Biochemist: The target is a DUF1993 domain-containing protein from Sordariomycetidae, possibly just one domain of it: MPAITAFDVSIDLFLRGLRSLKGMLAKAYSHRTDATEVAAKVPENVTFNVQCCVNLAIGGLGLLTATQQESPVWSNDDKSLEKVIASVDQTIALLEGGAKPADLDDVEGRTLEVTYGNGQTAMWGGREYILGYGIPNFMFHLCMVYSNLQSHGVEVGKMDYLLPFMAGMAPNP

The starting design is a 78-residue minibinder: MKSVIERFKDLLDEYGDEFYDFYESMKEIIKEYLGEEVKGKSLDELIELAEENKAFKLEFEVFLQVVIDSFKAYKRRQ

Predicted starting complex, target first:
């Protein structure tokens, strides 16, 4: 069996996380009145964290594949659930088409220039970026979406969050 | 670009009963997650439900992606 690769712990992990995000957001189409209100206008503490997940996934794709990528511009207009999910779907498609495992084979030998939200930059080794910035930052914002959806009355459970990460499990023969 | 359902059907065409049995076993493992609406339903019935219900479609596609990826991992280990 092959070893765990840089792709497994970056692009693939972000894909699993984006699918987790999609599944949790889909629960806002529930029957509860407060959940129905969330579907009409997604709360700021949810949309902010969704945007962070999306931007981290796209930024990671660009940095780790040495390609130019542009984060989507979120409209100040209607932040309906349909539009939020569409943004997540577009990001999934971008990552699915944007990298193969072999594209990241050299990432541990690379130095990455990371630009933060405040415009400042820092240099990261590829390994250090994945382990110390990409993974923890993405997972933080993903978990905040779970928590904030729950606080707004959306019926999300732990398995809604976890199932997409479980890809690779096999039934007993 | 092919949809998750189209990619799922491609695997059914390529692997037949081996993939279908894998899918059914996966469905049994997580049946409590998928809810009562999937219990006892055929694949065609679930696809029809996904066409009628947006929330179910989104969740079903997430599940089908897990099945696809898990089957590919299973085949690589053989």
């Amino acid at each position: 069996m092959p070893a765990i690769t840089a792709f497994d712990v970056s692009i693939d992990l972000f894909l699993r996380g984006l699918r987790s995000l999609k599944g949790m957001l889909a629960k806002a189409y529930s029957h509860r009145t407060d959940a129905t209100e969330v579907a009409a206008k997604v709360p700021e503490n949810v949309t902010f964290n969704v945007q962070c997940c999306v931007n981290l996934a796209i930024g990671g794709l660009g940095l780790l594949t040495a390609t130019q990528q542009e984060s989507p511009v979120w409209s100040n207009d209607d932040k309906s659930l349909e539009k939020v999910i569409a943004s997540v779907d577009q990001t999934i498609a971008l990552l699915e088409g944007g990298a193969k495992p072999a594209d990241l084979d050299d990432v541990e030998g690379r130095t990455l220039e990371v630009t933060y939200g405040n415009g400042q930059t820092a240099m990261w080794g590829g390994r250090e970026y994945i382990l110390g910035y990409g993974i923890p930052n993405f997972m933080f914002h993903l978990c905040m979406v779970y928590s904030n959806l729950q606080s707004h009355g959306v019926e999300v459970g732990k398995m809604d969050y976890l199932l997409p990460f479980m890809a690779g499990m096999a039934p007993n023969p | 670009m092919k949809s998750v359902i189209e990619r799922f059907k491609d695997l059914l065409d390529e692997y037949g009963d081996e993939f279908y049995d894998f899918y059914e076993s996966m469905k049994e493992i997580i049946k409590e997650y998928l809810g009562e609406e999937v219990k006892g339903k055929s694949l065609d019935e679930l696809i029809e439900l996904a066409e009628e219900n947006k929330a179910f479609k989104l969740e079903f596609e997430v599940f089908l992606q897990v099945v696809i990826d898990s089957f590919k991992a299973y085949k690589r280990r053989q």

Where do they meet?

Structural biologist: The binder's fourth helix lies across the target's R19, K22, A26, K27 and Y29 and continues past L163 to A167 and G168. Its second helix covers L163, M169, A170 and P171. All the structures and outcomes here come from computation, with nothing measured at the bench.

Biochemist: Take the first candidate, V62T. The binder's V62 rests against the target's P164. What happens?

Structural biologist: Computed binding goes down, and the complex has no reliable predicted arrangement. Threonine resembles valine in shape but trades a methyl for a hydroxyl, which may be costly to bury here. The starting design remains the parent, our best so far.

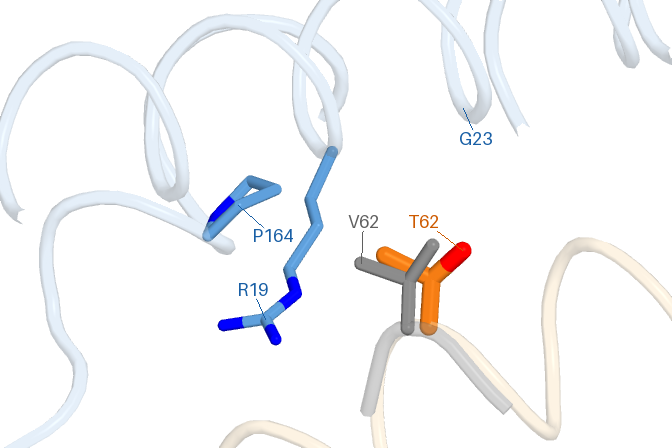
V62T near the target's R19, G23 and P164, with the old side chain gray, the new one orange and target residues blue. In every panel, a dashed line is a polar contact in that particular model; the text counts only contacts that most of the models share.

Biochemist: And S70Q? The serine sits against the target's G168 and hydrogen-bonds to the backbone of G168 and M169.

Structural biologist: Predicted binding is weaker, again without a trustworthy placement. Glutamine is probably too long for a spot so close to the target's backbone. The serine stays.

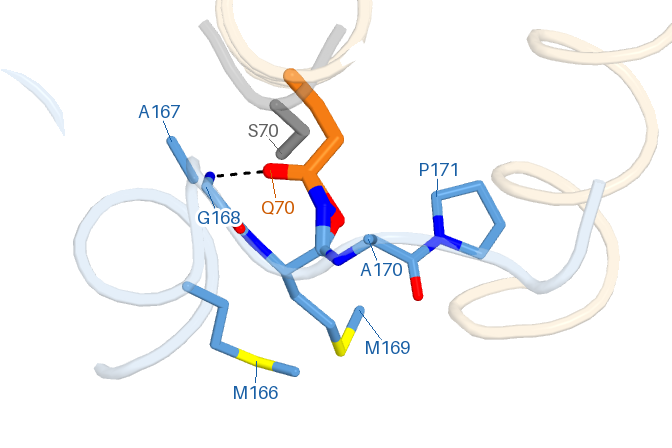
S70Q beside the target's M166 through P171.

Biochemist: Between those positions on the fourth helix, V66 touches the target's L163 and A167. What about V66F?

Structural biologist: That candidate is a better predicted binder and becomes the parent. The ring keeps L163 and A167 and also reaches M166 and M169, plausibly filling a hydrophobic patch that valine only partly covers. It gains despite losses elsewhere: the binder's E59 no longer forms a salt bridge with K27, V62 leaves P164, and S70 loses its hydrogen bond to M169.

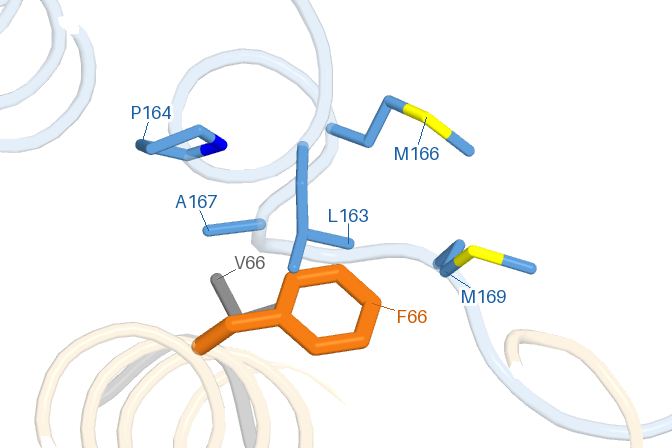
V66F among the target's L163, P164, M166, A167 and M169.

Biochemist: With F66 now against L163, M166, A167 and M169, how does F66L compare?

Structural biologist: It scores far below the parent, and no dependable binding mode emerges. Leucine is hydrophobic too, so that property alone seems insufficient.

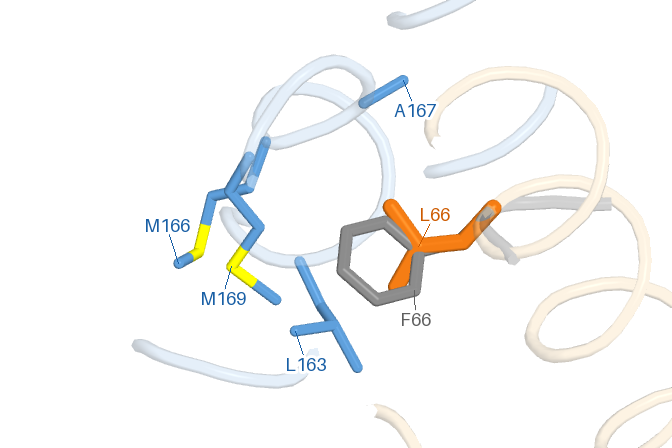
F66L with the target's L163, M166, A167 and M169.

Biochemist: And F66I, replacing the same ring on the same patch?

Structural biologist: Predicted binding is much weaker here too, with the placement just as uncertain. Both branched side chains presumably lack the reach and broad, flat face of phenylalanine, so we keep F66.

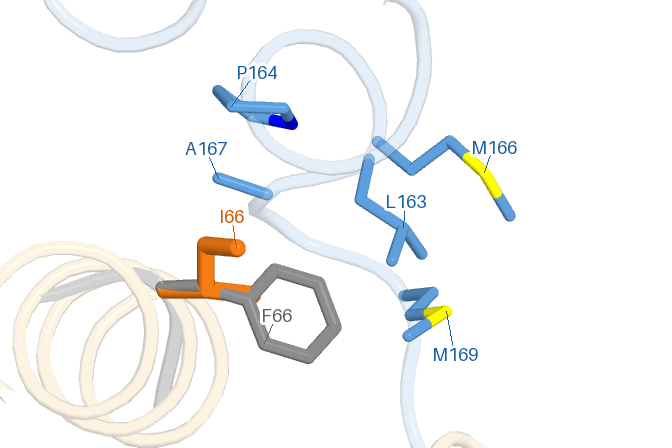
F66I with the target's L163, P164, M166, A167 and M169.

Biochemist: Next is E59K, a charge reversal. In the parent, the binder's E59 lies against the target's K27.

Structural biologist: Computed binding goes up, and this is the new parent. K59 touches A26 and K27 and forms a salt bridge with the target's D160, while the binder's L58 gains contact with K22. The lysine does sit near the like charge of K27. But glutamate had already lost that salt bridge, and pairing with D160 probably outweighs the repulsion.

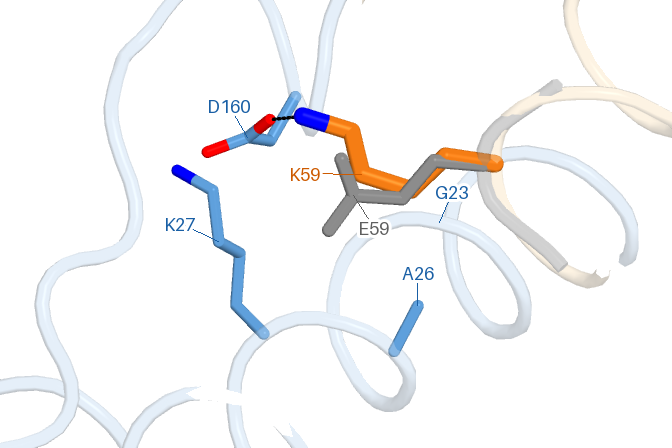
E59K near the target's G23, A26, K27 and D160.

Biochemist: What about A55K, one helical turn earlier, where the alanine meets the target's Y29?

Structural biologist: Predicted binding is about the same. K55 lies against K27 instead, while the binder's K59 slips off A26 and its I30 off M159. Contacts seem to be traded without a net gain, and the parent stands.

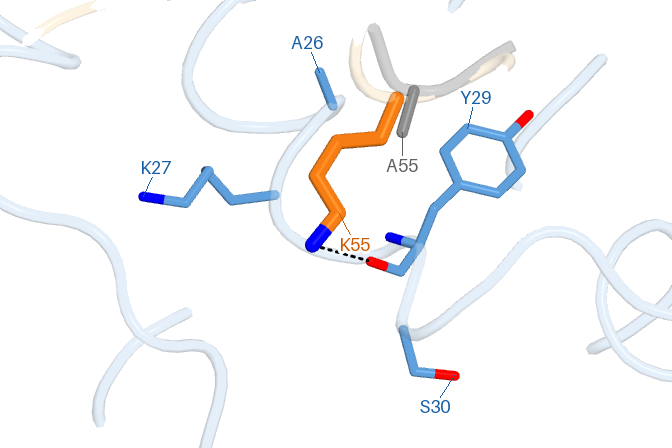
A55K near the target's A26, K27, Y29 and S30.

Biochemist: Toward the end of that helix, Y74 only grazes the target's A170. What does Y74E do?

Structural biologist: It scores level with the parent. Glutamate makes similarly slight contact with A170, and the binder's K59 shifts from K27 to G23. This edge position is probably exposed enough to tolerate a charge.

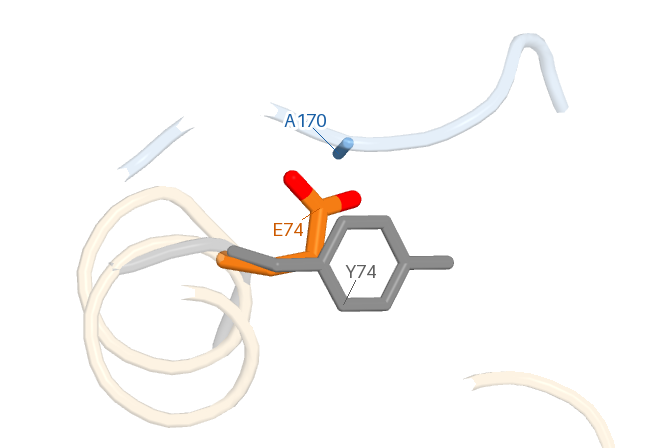
Y74E beside the target's A170.

Biochemist: And Y74L, for that same tyrosine at the fringe of A170?

Structural biologist: Computed binding holds steady. Leucine also just brushes A170, and the binder's A55 picks up the target's S30. Aromatic, acidic and aliphatic side chains fare alike, suggesting that this position contributes little. Neither replacement is kept.

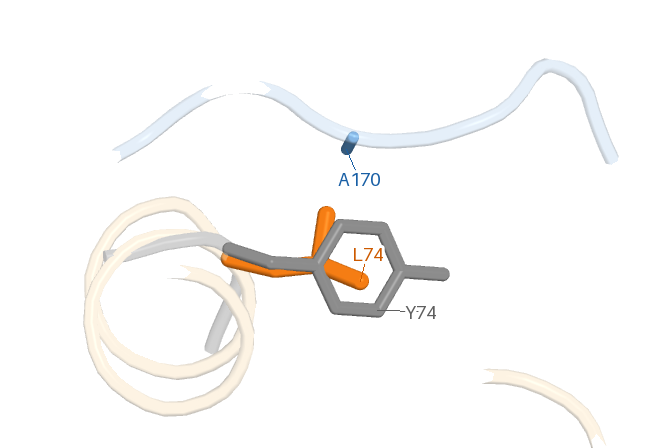
Y74L beside the target's A170.

Biochemist: The binder's F63 has only a glancing contact with the target's L163. How does F63Y fare?

Structural biologist: It is neither a better nor a poorer predicted binder. Tyrosine settles against L163 and the binder's A73 against G168, but its I30 loses M159. Those changes may offset each other, and phenylalanine stays.

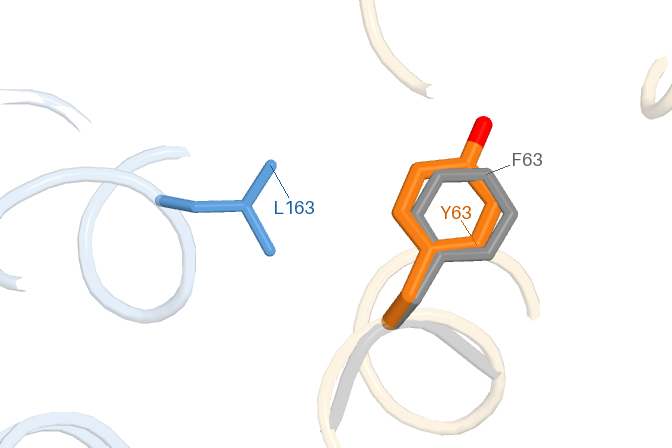
F63Y beside the target's L163.

Biochemist: Now A73T. In the parent, that alanine hardly reaches the target's G168.

Structural biologist: Predicted binding is essentially unchanged. Threonine makes fuller contact with G168, but the binder's R77 loses a hydrogen bond to that glycine's backbone, perhaps cancelling any benefit. It isn't carried forward.

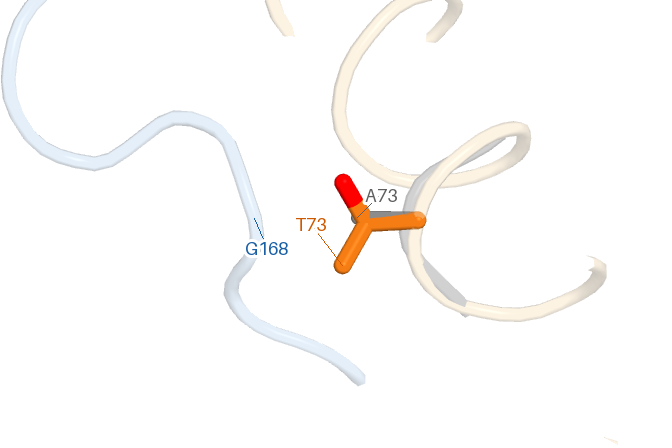
A73T beside the target's G168.

Biochemist: Back to F66, nestled among the target's L163, M166, A167 and M169. What happens with F66H?

Structural biologist: Computed binding goes down, though less steeply than with leucine or isoleucine. Histidine keeps L163, M166 and M169 and adds a hydrogen bond to the L163 backbone. However, it loses A167, and the binder's I30 loses M159. My inference is that a flat ring helps, but a smaller, polar one suits this greasy patch less well. The parent keeps phenylalanine.

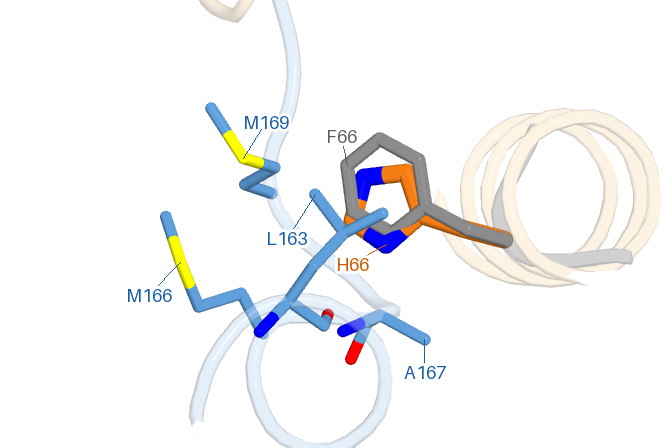
F66H among the target's L163, M166, A167 and M169.

Biochemist: Near the start of the fourth helix, K54 leans on the target's Y29 and forms a salt bridge with E82. What about K54F?

Structural biologist: Predicted binding is stronger, so this candidate becomes the parent. Phenylalanine gives up the salt bridge but contacts both Y29 and I85. Nearby, the binder's L58 leaves Y29 and its K59 moves from K27 to G23. Covering those largely nonpolar side chains is likely worth more than an ion pair that water can compete for.

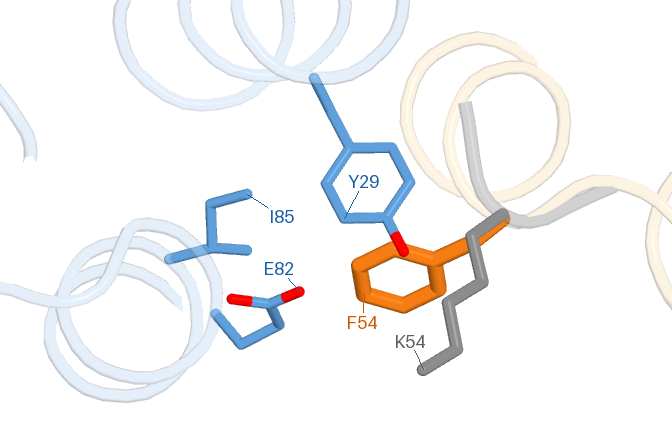
K54F near the target's Y29, E82 and I85.

Biochemist: How does A73T do on this parent, where the alanine still only skims the target's G168?

Structural biologist: Once more it scores about even. Threonine sits against G168, and this time the binder's I30 loses M169. The added contact brings no evident advantage on either parent, so alanine stays.

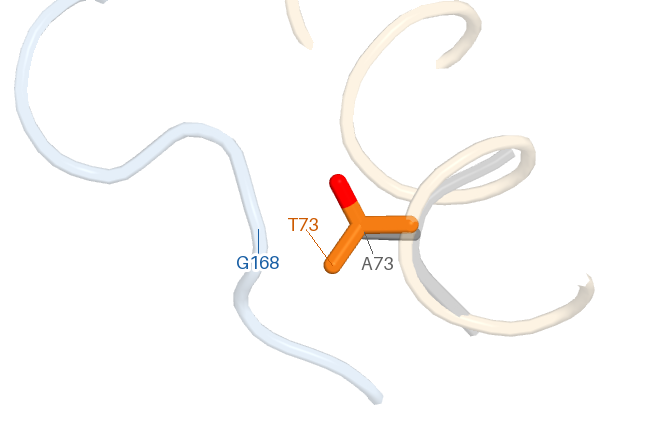
A73T on the parent carrying F54, beside the target's G168.

Biochemist: And M1S? The binder's first residue is in a loop, with no lasting contact to the target.

Structural biologist: Computed binding stays much as it is. Serine makes no consistent contact either. The binder's I30 loses M169, which nothing at position 1 readily explains.

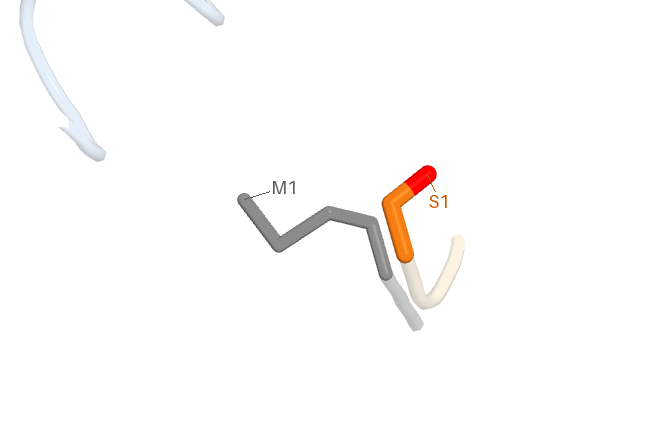
M1S, with no target residue near enough to show.

Biochemist: What about E52S, in the binder's third helix? That glutamate has no regular partner on the target.

Structural biologist: It is a comparable predicted binder. The serine also stays clear of the target, so removing this charge apparently matters little to the interface.

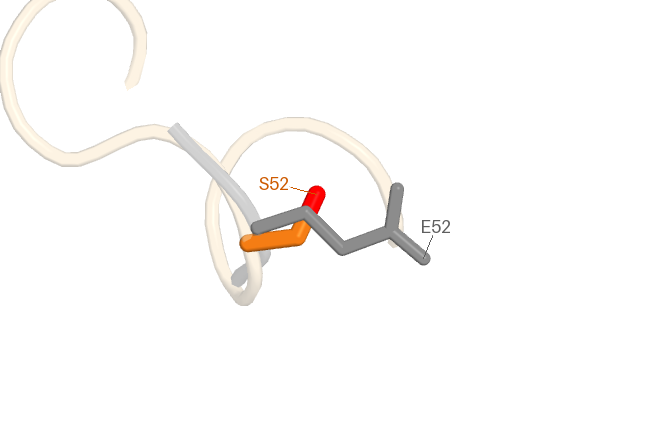
E52S, with no target residue in drawing range.

Biochemist: And A50Y, in the same helix, where the alanine likewise has no stable contact?

Structural biologist: It scores on a par with the parent. Even tyrosine finds no lasting hold on the target, presumably because of where it points, and the binder's A55 loses Y29. None of these replacements away from the interface is kept.

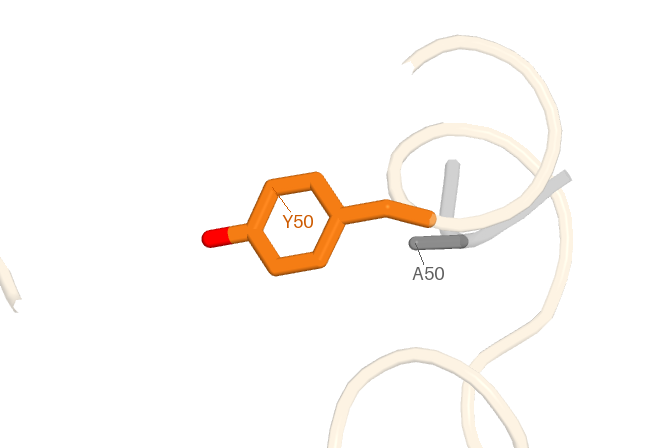
A50Y, with no target residue close enough to include.

Biochemist: Which design comes out best overall?

Structural biologist: The one combining V66F, E59K and K54F. It is a far better predicted binder than the start, and its interface is modelled with confidence. Its sequence is: MKSVIERFKDLLDEYGDEFYDFYESMKEIIKEYLGEEVKGKSLDELIELAEENFAFKLKFEVFLQFVIDSFKAYKRRQ

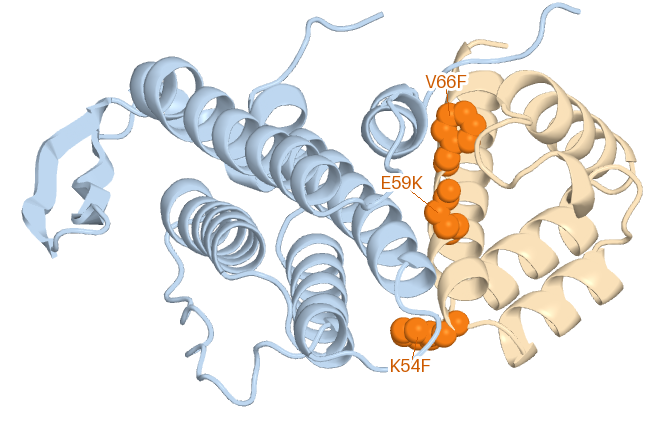
The whole final complex, with the target pale blue, the binder pale orange and the side chains that differ from the start as orange spheres.

Biochemist: So what does this target want from a binder?

Structural biologist: The predictions favor nonpolar aromatic rings on two separate patches: the binder's F66 on the target's L163, M166, A167 and M169, and its F54 on Y29 and I85. Between them, they favor lysine at 59, within reach of D160, and valine at 62, which now rests on R19 and K22. A small serine suits position 70, where it hydrogen-bonds to the G168 backbone.

Other modelled contacts go untested by replacement. The binder's E61 and D69 pair with the target's K22 and R19, and its L58 lies against K22, A26 and I85. Its F22, M26, I29, I30 and Y33 cover much of the stretch from M159 to P171.

The predictions argue against branched aliphatics or histidine at 66, threonine at 62 and a long side chain like glutamine at 70. They show little to gain from the replacements tried at 55, 63, 73 and 74, or at positions that never reach the target.